The target is a VapC family toxin of a type II toxin-antitoxin system, from the Terrabacteria group.

Target sequence: MKYALDSDVLGCAASEGQPLGDPVRRLPQEAESEMHVGSVLLLTEVLANPLREGRATELQLLGSLLAALSLHDITRSTALLATQLAAAYRLRAPDALHLACAVEAGASAFLTANRKDFRRGEILELGVLYPENLQPFTASARSRT

Starting binder: SKTFFDVTIEITKDELRENIERYRRELAESSSGEEREELRRKIRENQQAIDMLDFLERRHRAQ

A model of the two together, with the target as the first chain:
């Protein structure tokens, strides 16, 4: 199972008190599947604010989350695909680039918290999942059986 | 040649290094024990972020 993550999902994982952060933080830990993916655009979207605000510990946490992903380059092919996706689904450019990278990387699903712009069942190229659709990690993650 | 990944990480590490240099200058002029300990903590945190970005680079290159 290979998920492609967008930036707001990483933001959830980095925030204390976000209930959806735990499932996202655990994705890289569970094995049998391929490394999860993200676009190199995540670097810009995720690191800029903590760097500007001097929040080095948040930046370190976000860096560790990024290190668990395979980061897909944005090439001319990626940009062309993103243009087509933006036109087809009325996506803003950053969203279309994330989706294009996800498709090119062969992701099984696109994991996003952006329900407004990524509605399930509307994108033909790739299934959309939200963090709450990741199965509850409570019993199985703790191995309490 | 350098990729977007390479340039972005390099710029980020440079800004963290600049923070460390600024905190070191402030530390050299500080006489408050509480302020000095806070500055040392900030230096450690920025260095730890640099070390994490170095790790991220190694993981990325291994792919």
């Amino acid at each position: 199972m290979k998920y492609a993550l967008d930036s707001d999902v990483l933001g959830c994982a980095a925030s204390e008190g976000q209930p959806l952060g735990d499932p996202v933080r655990r994705l890289p830990q569970e094995a049998e599947s391929e490394m999860h993916v993200g676009s190199v655009l995540l670097l810009t979207e995720v690191l800029a604010n903590p760097l500007r605000e001097g929040r080095a510990t948040e930046l370190q946490l976000l860096g560790s989350l990024l290190a668990a992903l395979s980061l897909h380059d944005i090439t001319r092919s990626t940009a062309l695909l993103a243009t087509q996706l933006a036109a087809a689904y009325r996506l803003r450019a950053p969203d279309a680039l994330h989706l294009a990278c996800a498709v090119e990387a062969g992701a099984s699903a696109f994991l996003t918290a952006n329900r407004k712009d990524f509605r399930r069942g509307e994108i033909l190229e790739l299934g959309v999942l939200y963090p709450e659709n990741l199965q509850p990690f409570t019993a199985s993650a703790r191995s309490r059986t | 040649s350098k990729t977007f990944f390479d340039v972005t990480i390099e710029i980020t590490k440079d800004e963290l290094r600049e923070n460390i240099e600024r905190y070191r200058r402030e530390l050299a002029e500080s006489s408050s024990g509480e302020e000095r300990e806070e500055l040392r903590r900030k230096i450690r945190e920025n260095q730890q972020a640099i070390d994490m970005l170095d790790f991220l680079e190694r993981r990325h290159r291994a792919q």

All structures and binding effects described here are computed, not measured.

What happens when the starting binder takes E15D, E45P and Q48D? Predicted binding is much weaker. Asp15, in the binder's first helix, still meets target Leu51, while positions 45 and 48, in its second, still graze target Ala56, Thr57 and Gln60. These unchanged contacts explain little, but proline and aspartate both suit helices poorly and may destabilize the binder.

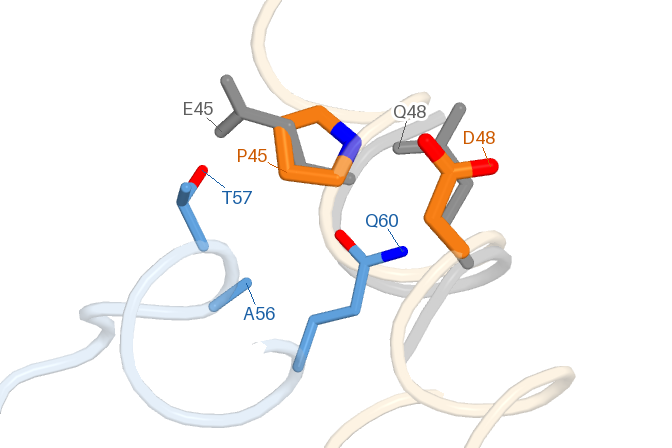
E45P and Q48D near target Ala56, Thr57 and Gln60, with old side chains gray, new ones orange and target residues blue, as in all the close-ups. Dashes in these pictures mark polar contacts in a single prediction; some don't hold up in repeat predictions, and the text doesn't count them.

How does a variant with F4Y, I9V and H60R fare? Its predicted binding is far weaker, and it cannot be placed reliably on the target. Originally, binder Phe4 rests against target Val40 and Leu43, Ile9 brushes target Leu43 and Leu47, and His60 meets target Leu71. Any of the three substitutions could be responsible.

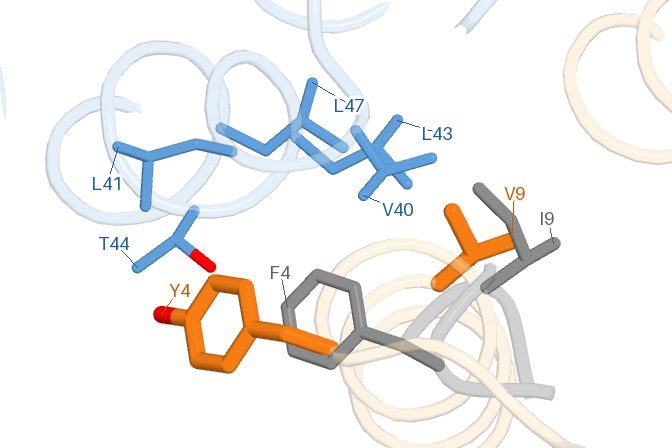
F4Y and I9V overlaid on the earlier pose, beside target Val40, Leu43 and Leu47.

What about I9Y with N46F? Predicted binding again drops sharply, with no trustworthy arrangement of the complex. Binder Ile9 only skims target Leu43 and Leu47, as Asn46 does target Ala56. Light contact need not mean spare room, and aromatic rings may be too bulky here.

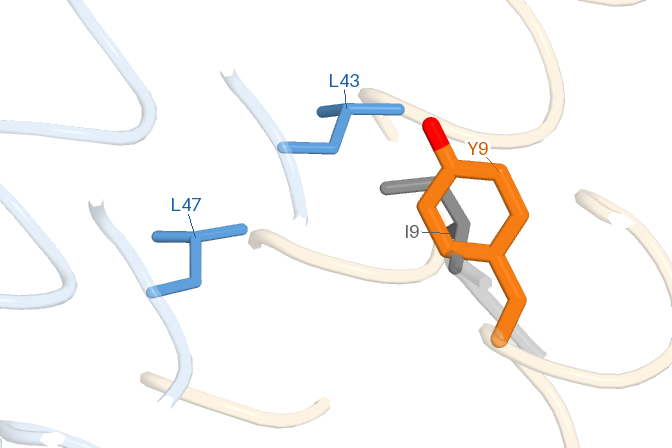
I9Y beside target Leu43 and Leu47.

What do Q47E and Q48E do? They leave predicted binding about the same, and the starting design remains the running best. Binder position 47 makes no lasting contact with either side chain, and position 48 just grazes target Gln60. Glutamate resembles glutamine in shape, and its charge seems tolerated at this edge.

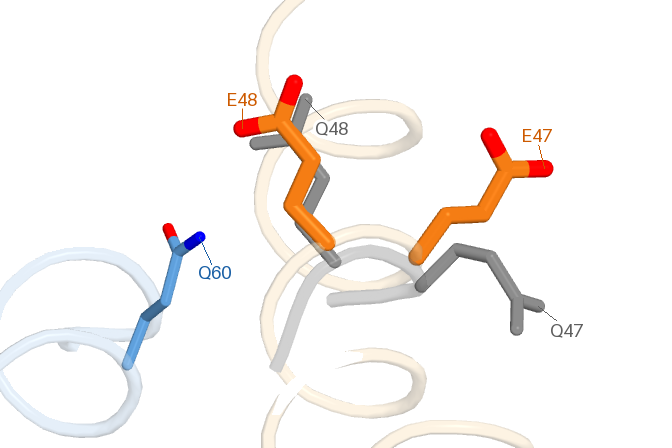
Q47E and Q48E near target Gln60.

Where does pairing F4Y with E15L lead? Predicted binding is stronger, and this variant becomes the running best. Binder Phe4 lay against target Val40 and Leu43, whereas Tyr4 lies against Val40 and Leu41 and hydrogen-bonds to Thr44 on the same target helix. Binder Leu15 keeps the contact with target Leu51, and binder Leu16 gains one with target Leu59. Tyrosine plausibly helps by offering both a ring and a hydroxyl, though the two substitutions are not separated. Its success here also suggests that F4Y alone does not explain the earlier loss with I9V and H60R.

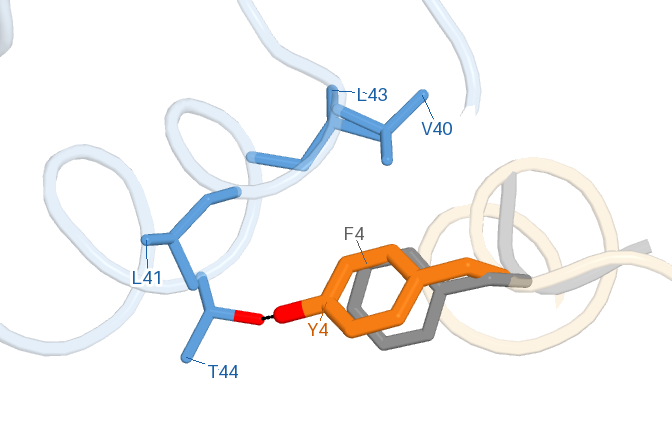
F4Y among target Val40, Leu41, Leu43 and Thr44.

With Tyr4 and Leu15 carried forward, what comes of Y4E, E45A and F55G? The variant has much weaker predicted binding and no dependable placement. It gives up the binder's Tyr4 ring, the contact of Glu45 with target Thr57, and the Phe55 ring over target Ala67. Lost nonpolar surface is a likely cause, and glycine may also loosen the helix.

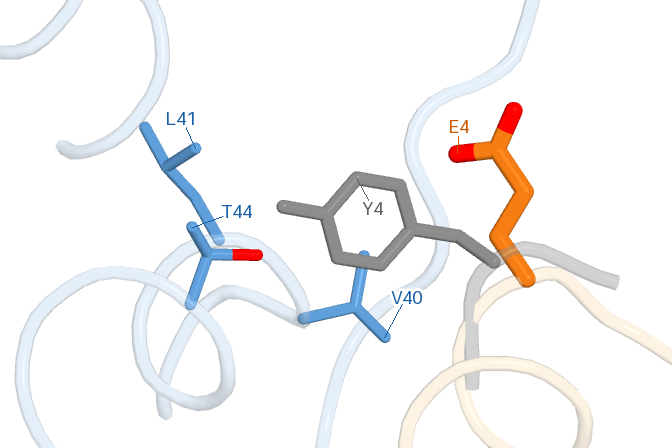
Y4E overlaid on the earlier pose, beside target Val40, Leu41 and Thr44.

How does the binder respond to F5W, Q48F and A49F? Predicted binding is far weaker, and the complex is left uncertain. In the running best, Phe5 touches target Leu43 and Leu71, Gln48 grazes target Gln60, and Ala49 sits close to target Ala56, Leu59 and Gln60. All three side chains grow, so crowding is a reasonable guess.

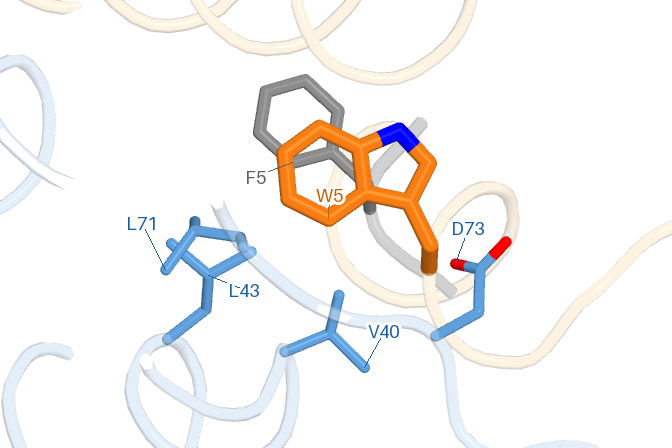
F5W near target Val40, Leu43, Leu71 and Asp73.

What follows from T8V together with L53F? Much weaker predicted binding follows, with no reliable position for the binder. Its Thr8 had rested on target Leu43 and its Leu53 on target Leu59. One substitution removes a hydroxyl and the other adds a ring, and this variant cannot tell their effects apart.

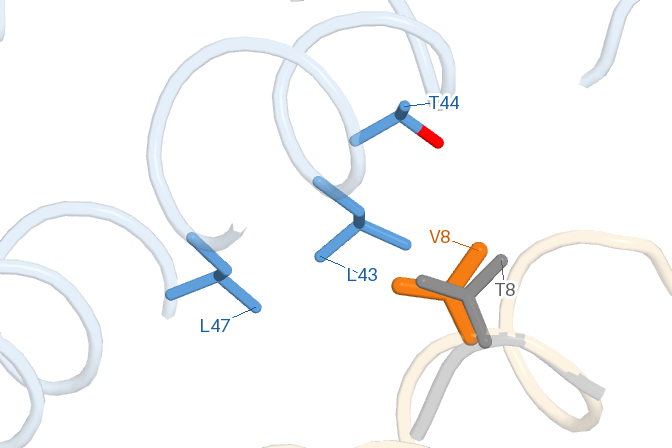
T8V overlaid on the earlier pose, beside target Leu43, Thr44 and Leu47.

What is the effect of E37A, Q48G and M52Q? Predicted binding becomes much weaker, and the binder sits differently. Its Met52 had spanned target Gln60, Gly63 and Ser64, but Gln52 reaches only Gln60. Binder Gly48 loses the light touch on that residue, and position 37 has no consistent contact either way. Methionine's flexible, nonpolar chain probably covers this stretch of target helix better, although Gly48 may contribute to the loss.

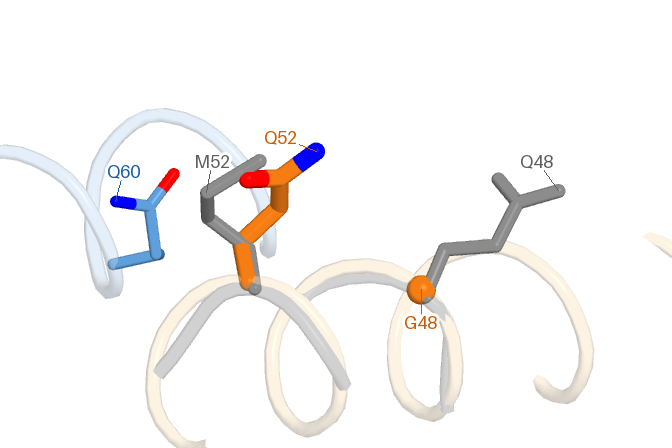
M52Q and Q48G near target Gln60, with the old binder overlaid on the new pose.

Suppose the substitutions are L15V, E45M and L56Y? Predicted binding falls steeply, and no convincing complex emerges. In the running best, Leu15 meets target Leu51, Glu45 meets target Thr57, and Leu56 fits against target Leu66 and Ala67. A larger, more polar tyrosine may suit that last patch badly, but the other two changes cloud the issue.

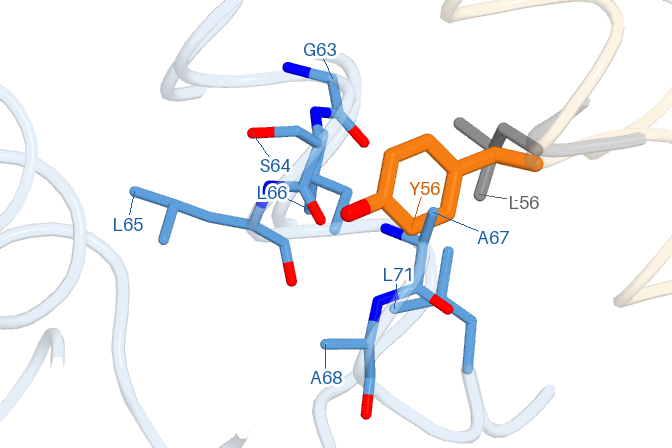
L56Y overlaid on the earlier pose, near target Gly63, Leu66, Ala67 and Leu71.

How do L15E, Q48S and L53F work out? Predicted binding is stronger, giving a new running best. Binder Leu53 touched only target Leu59, while Phe53 reaches Leu47, Leu59 and Gly63. Glycine has no side chain, which likely leaves room for a ring beside the two leucines. Binder Ala49 now presses against target Gln60, and binder Thr12 loses target Leu59. The restored Glu15 still meets target Leu51, and Ser48 still grazes target Gln60.

Phe53 is the most appealing explanation, though it is not isolated. In hindsight, the earlier loss with L53F may stem from T8V or from the different residues at 15 and 48.

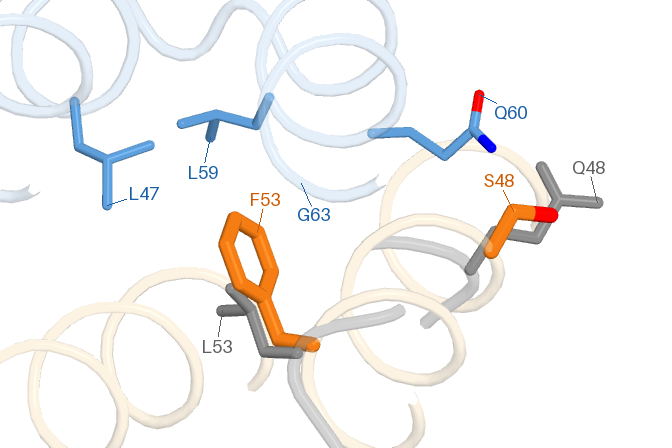
L53F and Q48S beside target Leu47, Leu59, Gln60 and Gly63.

Now that the binder carries Tyr4, Ser48 and Phe53, what do Y4F and F55W bring? They make predicted binding weaker. Binder Phe4 returns to target Val40 and Leu43, giving up Leu41 and the hydrogen bond to Thr44. Binder Trp55 only skims target Ala67, which Phe55 had covered. The result fits a useful role for the tyrosine hydroxyl, but either change could be costly.

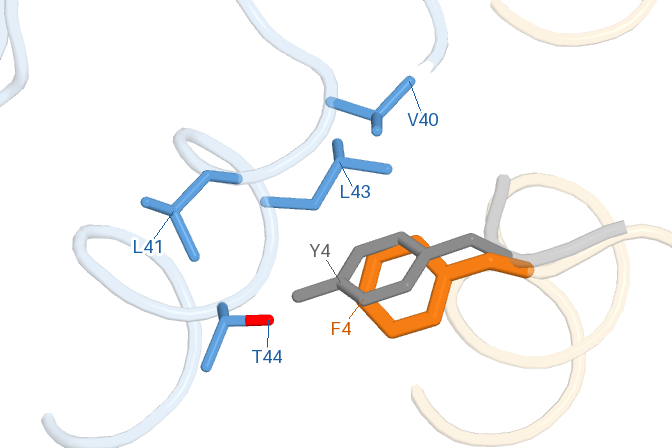
Y4F among target Val40, Leu41, Leu43 and Thr44.

What if the running best takes Y4M, E15F and F53W? Predicted binding is far weaker, and the binder's position is unresolved. Met4 cannot replace the tyrosine's hydrogen bond to target Thr44, and Phe15 puts a ring where glutamate met target Leu51. Trp53 may also overfill the space by target Leu47, Leu59 and Gly63.

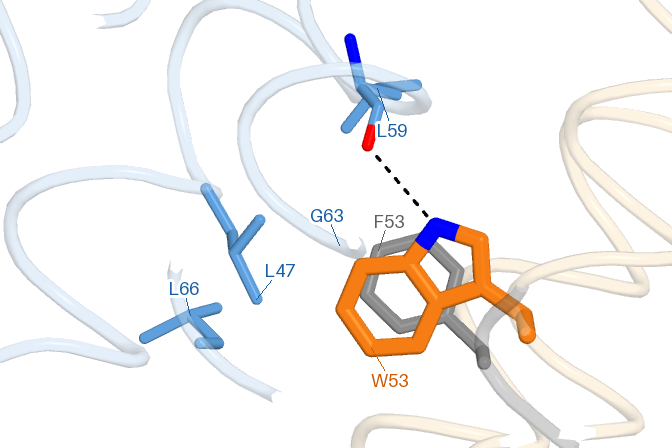
F53W near target Leu47, Leu59, Gly63 and Leu66.

And Y4T with F5M and Q63S? This variant also shows much weaker predicted binding, without a credible placement. The binder loses both neighboring rings that face the target helix around Val40 and Leu43. It also loses Gln63, the terminal loop residue that touches target Met35 and hydrogen-bonds to Ser70 on a target strand. Both ends of the chain may therefore lose their hold.

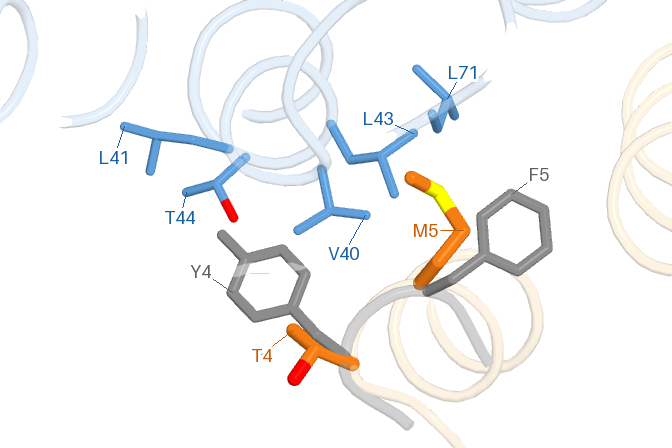
Y4T and F5M overlaid on the earlier pose, near target Val40, Leu43, Thr44 and Leu71.

What results from Y4F, T8L and R41E? Predicted binding weakens greatly. Binder Phe4 merely brushes target Val40 and Thr44, with no hydrogen bond, while Leu8 keeps the contact with target Leu43. Binder position 41 stays out of regular contact, and binder Gln63 loses target Met35. The bulkier Leu8 may nudge the helix outward, compounding the loss of the hydroxyl.

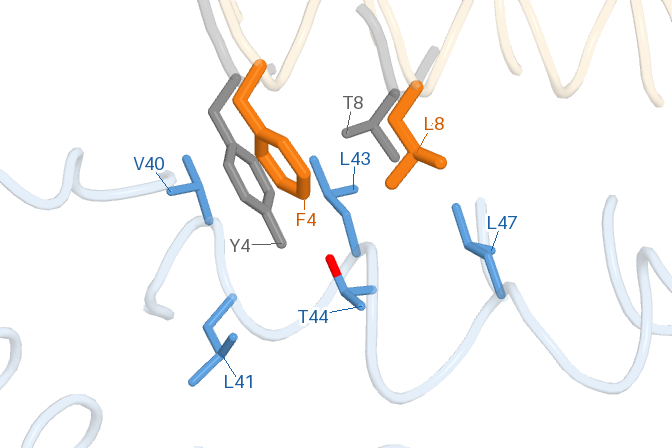
Y4F and T8L beside target Val40, Leu43, Thr44 and Leu47.

How does the combination of Y4T, E45I and L56D turn out? Predicted binding is much weaker, and the complex cannot be modelled with confidence. Binder Thr4 is probably too short to do the tyrosine's job, and Asp56 brings a charge to where leucine met target Leu66 and Ala67, a likely mismatch. Binder Glu45 had only grazed target Ala56 and Thr57.

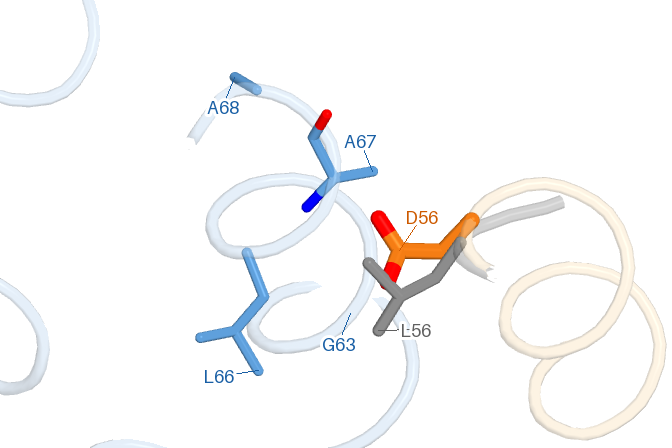
L56D overlaid on the earlier pose, near target Gly63, Leu66, Ala67 and Ala68.

What happens with E45L and F55W? The binder shifts to another position, with far weaker predicted binding. Its residue 45 leaves target Ala56 and Thr57 for Ala67 and Ala68, while Trp55 keeps no regular contact in place of Phe55's with Ala67. A nonpolar residue at the edge may encourage a competing arrangement, though the tryptophan could share the blame.

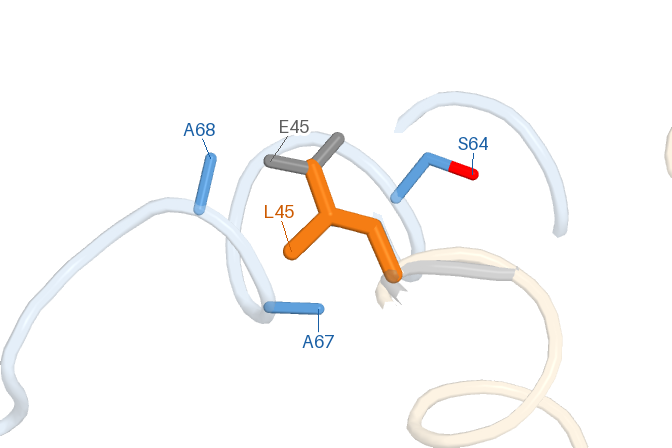
E45L near target Ser64, Ala67 and Ala68, with the old binder overlaid on the new pose.

The overall best is the variant made with L15E, Q48S and L53F. It differs from the start by F4Y, Q48S and L53F, and has much stronger predicted binding and a confidently modelled interface.

Final binder: SKTYFDVTIEITKDELRENIERYRRELAESSSGEEREELRRKIRENQSAIDMFDFLERRHRAQ

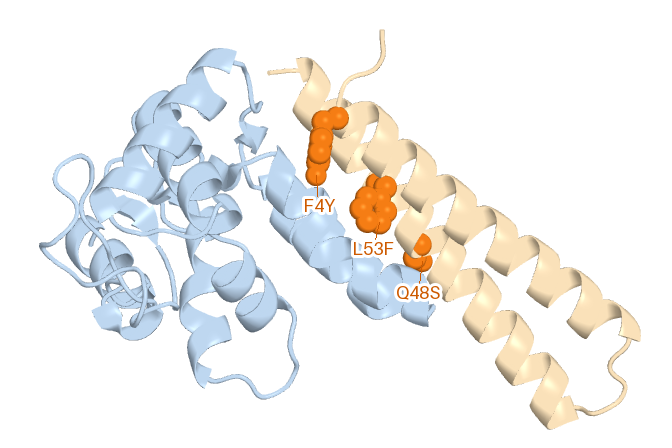
The final complex, with the target pale blue, the binder pale orange and side chains that differ from the start as orange spheres.

The predictions favor a binder that covers the target's leucine-rich helices with closely fitted, mostly nonpolar side chains. On the first helix, that means Tyr4, with its ring on target Val40 and Leu41 and its hydrogen bond to Thr44, then Phe5 on target Leu43 and Leu71, and a small Thr8 on target Leu43. Binder Thr12 and Glu15 meet target Leu51, with leucine also workable at 15, and binder Leu16 meets target Leu59.

On the second helix, they favor Phe53 against target Leu47, Leu59 and Gly63, a small Ala49 and a flexible Met52 by target Gln60, and Phe55 and Leu56 around target Leu66 and Ala67. Binder Gln63 adds a hydrogen bond to target Ser70, while edge positions 47 and 48 tolerate some polar alternatives.

The changes to avoid are inferred from combined substitutions, so each is tentative. Weaker predicted binding accompanies replacing Tyr4 or Glu45, putting tryptophan at 5, 53 or 55, adding rings at 9, 46 or 49, making 52 or 56 more polar, and introducing proline or glycine into the second helix.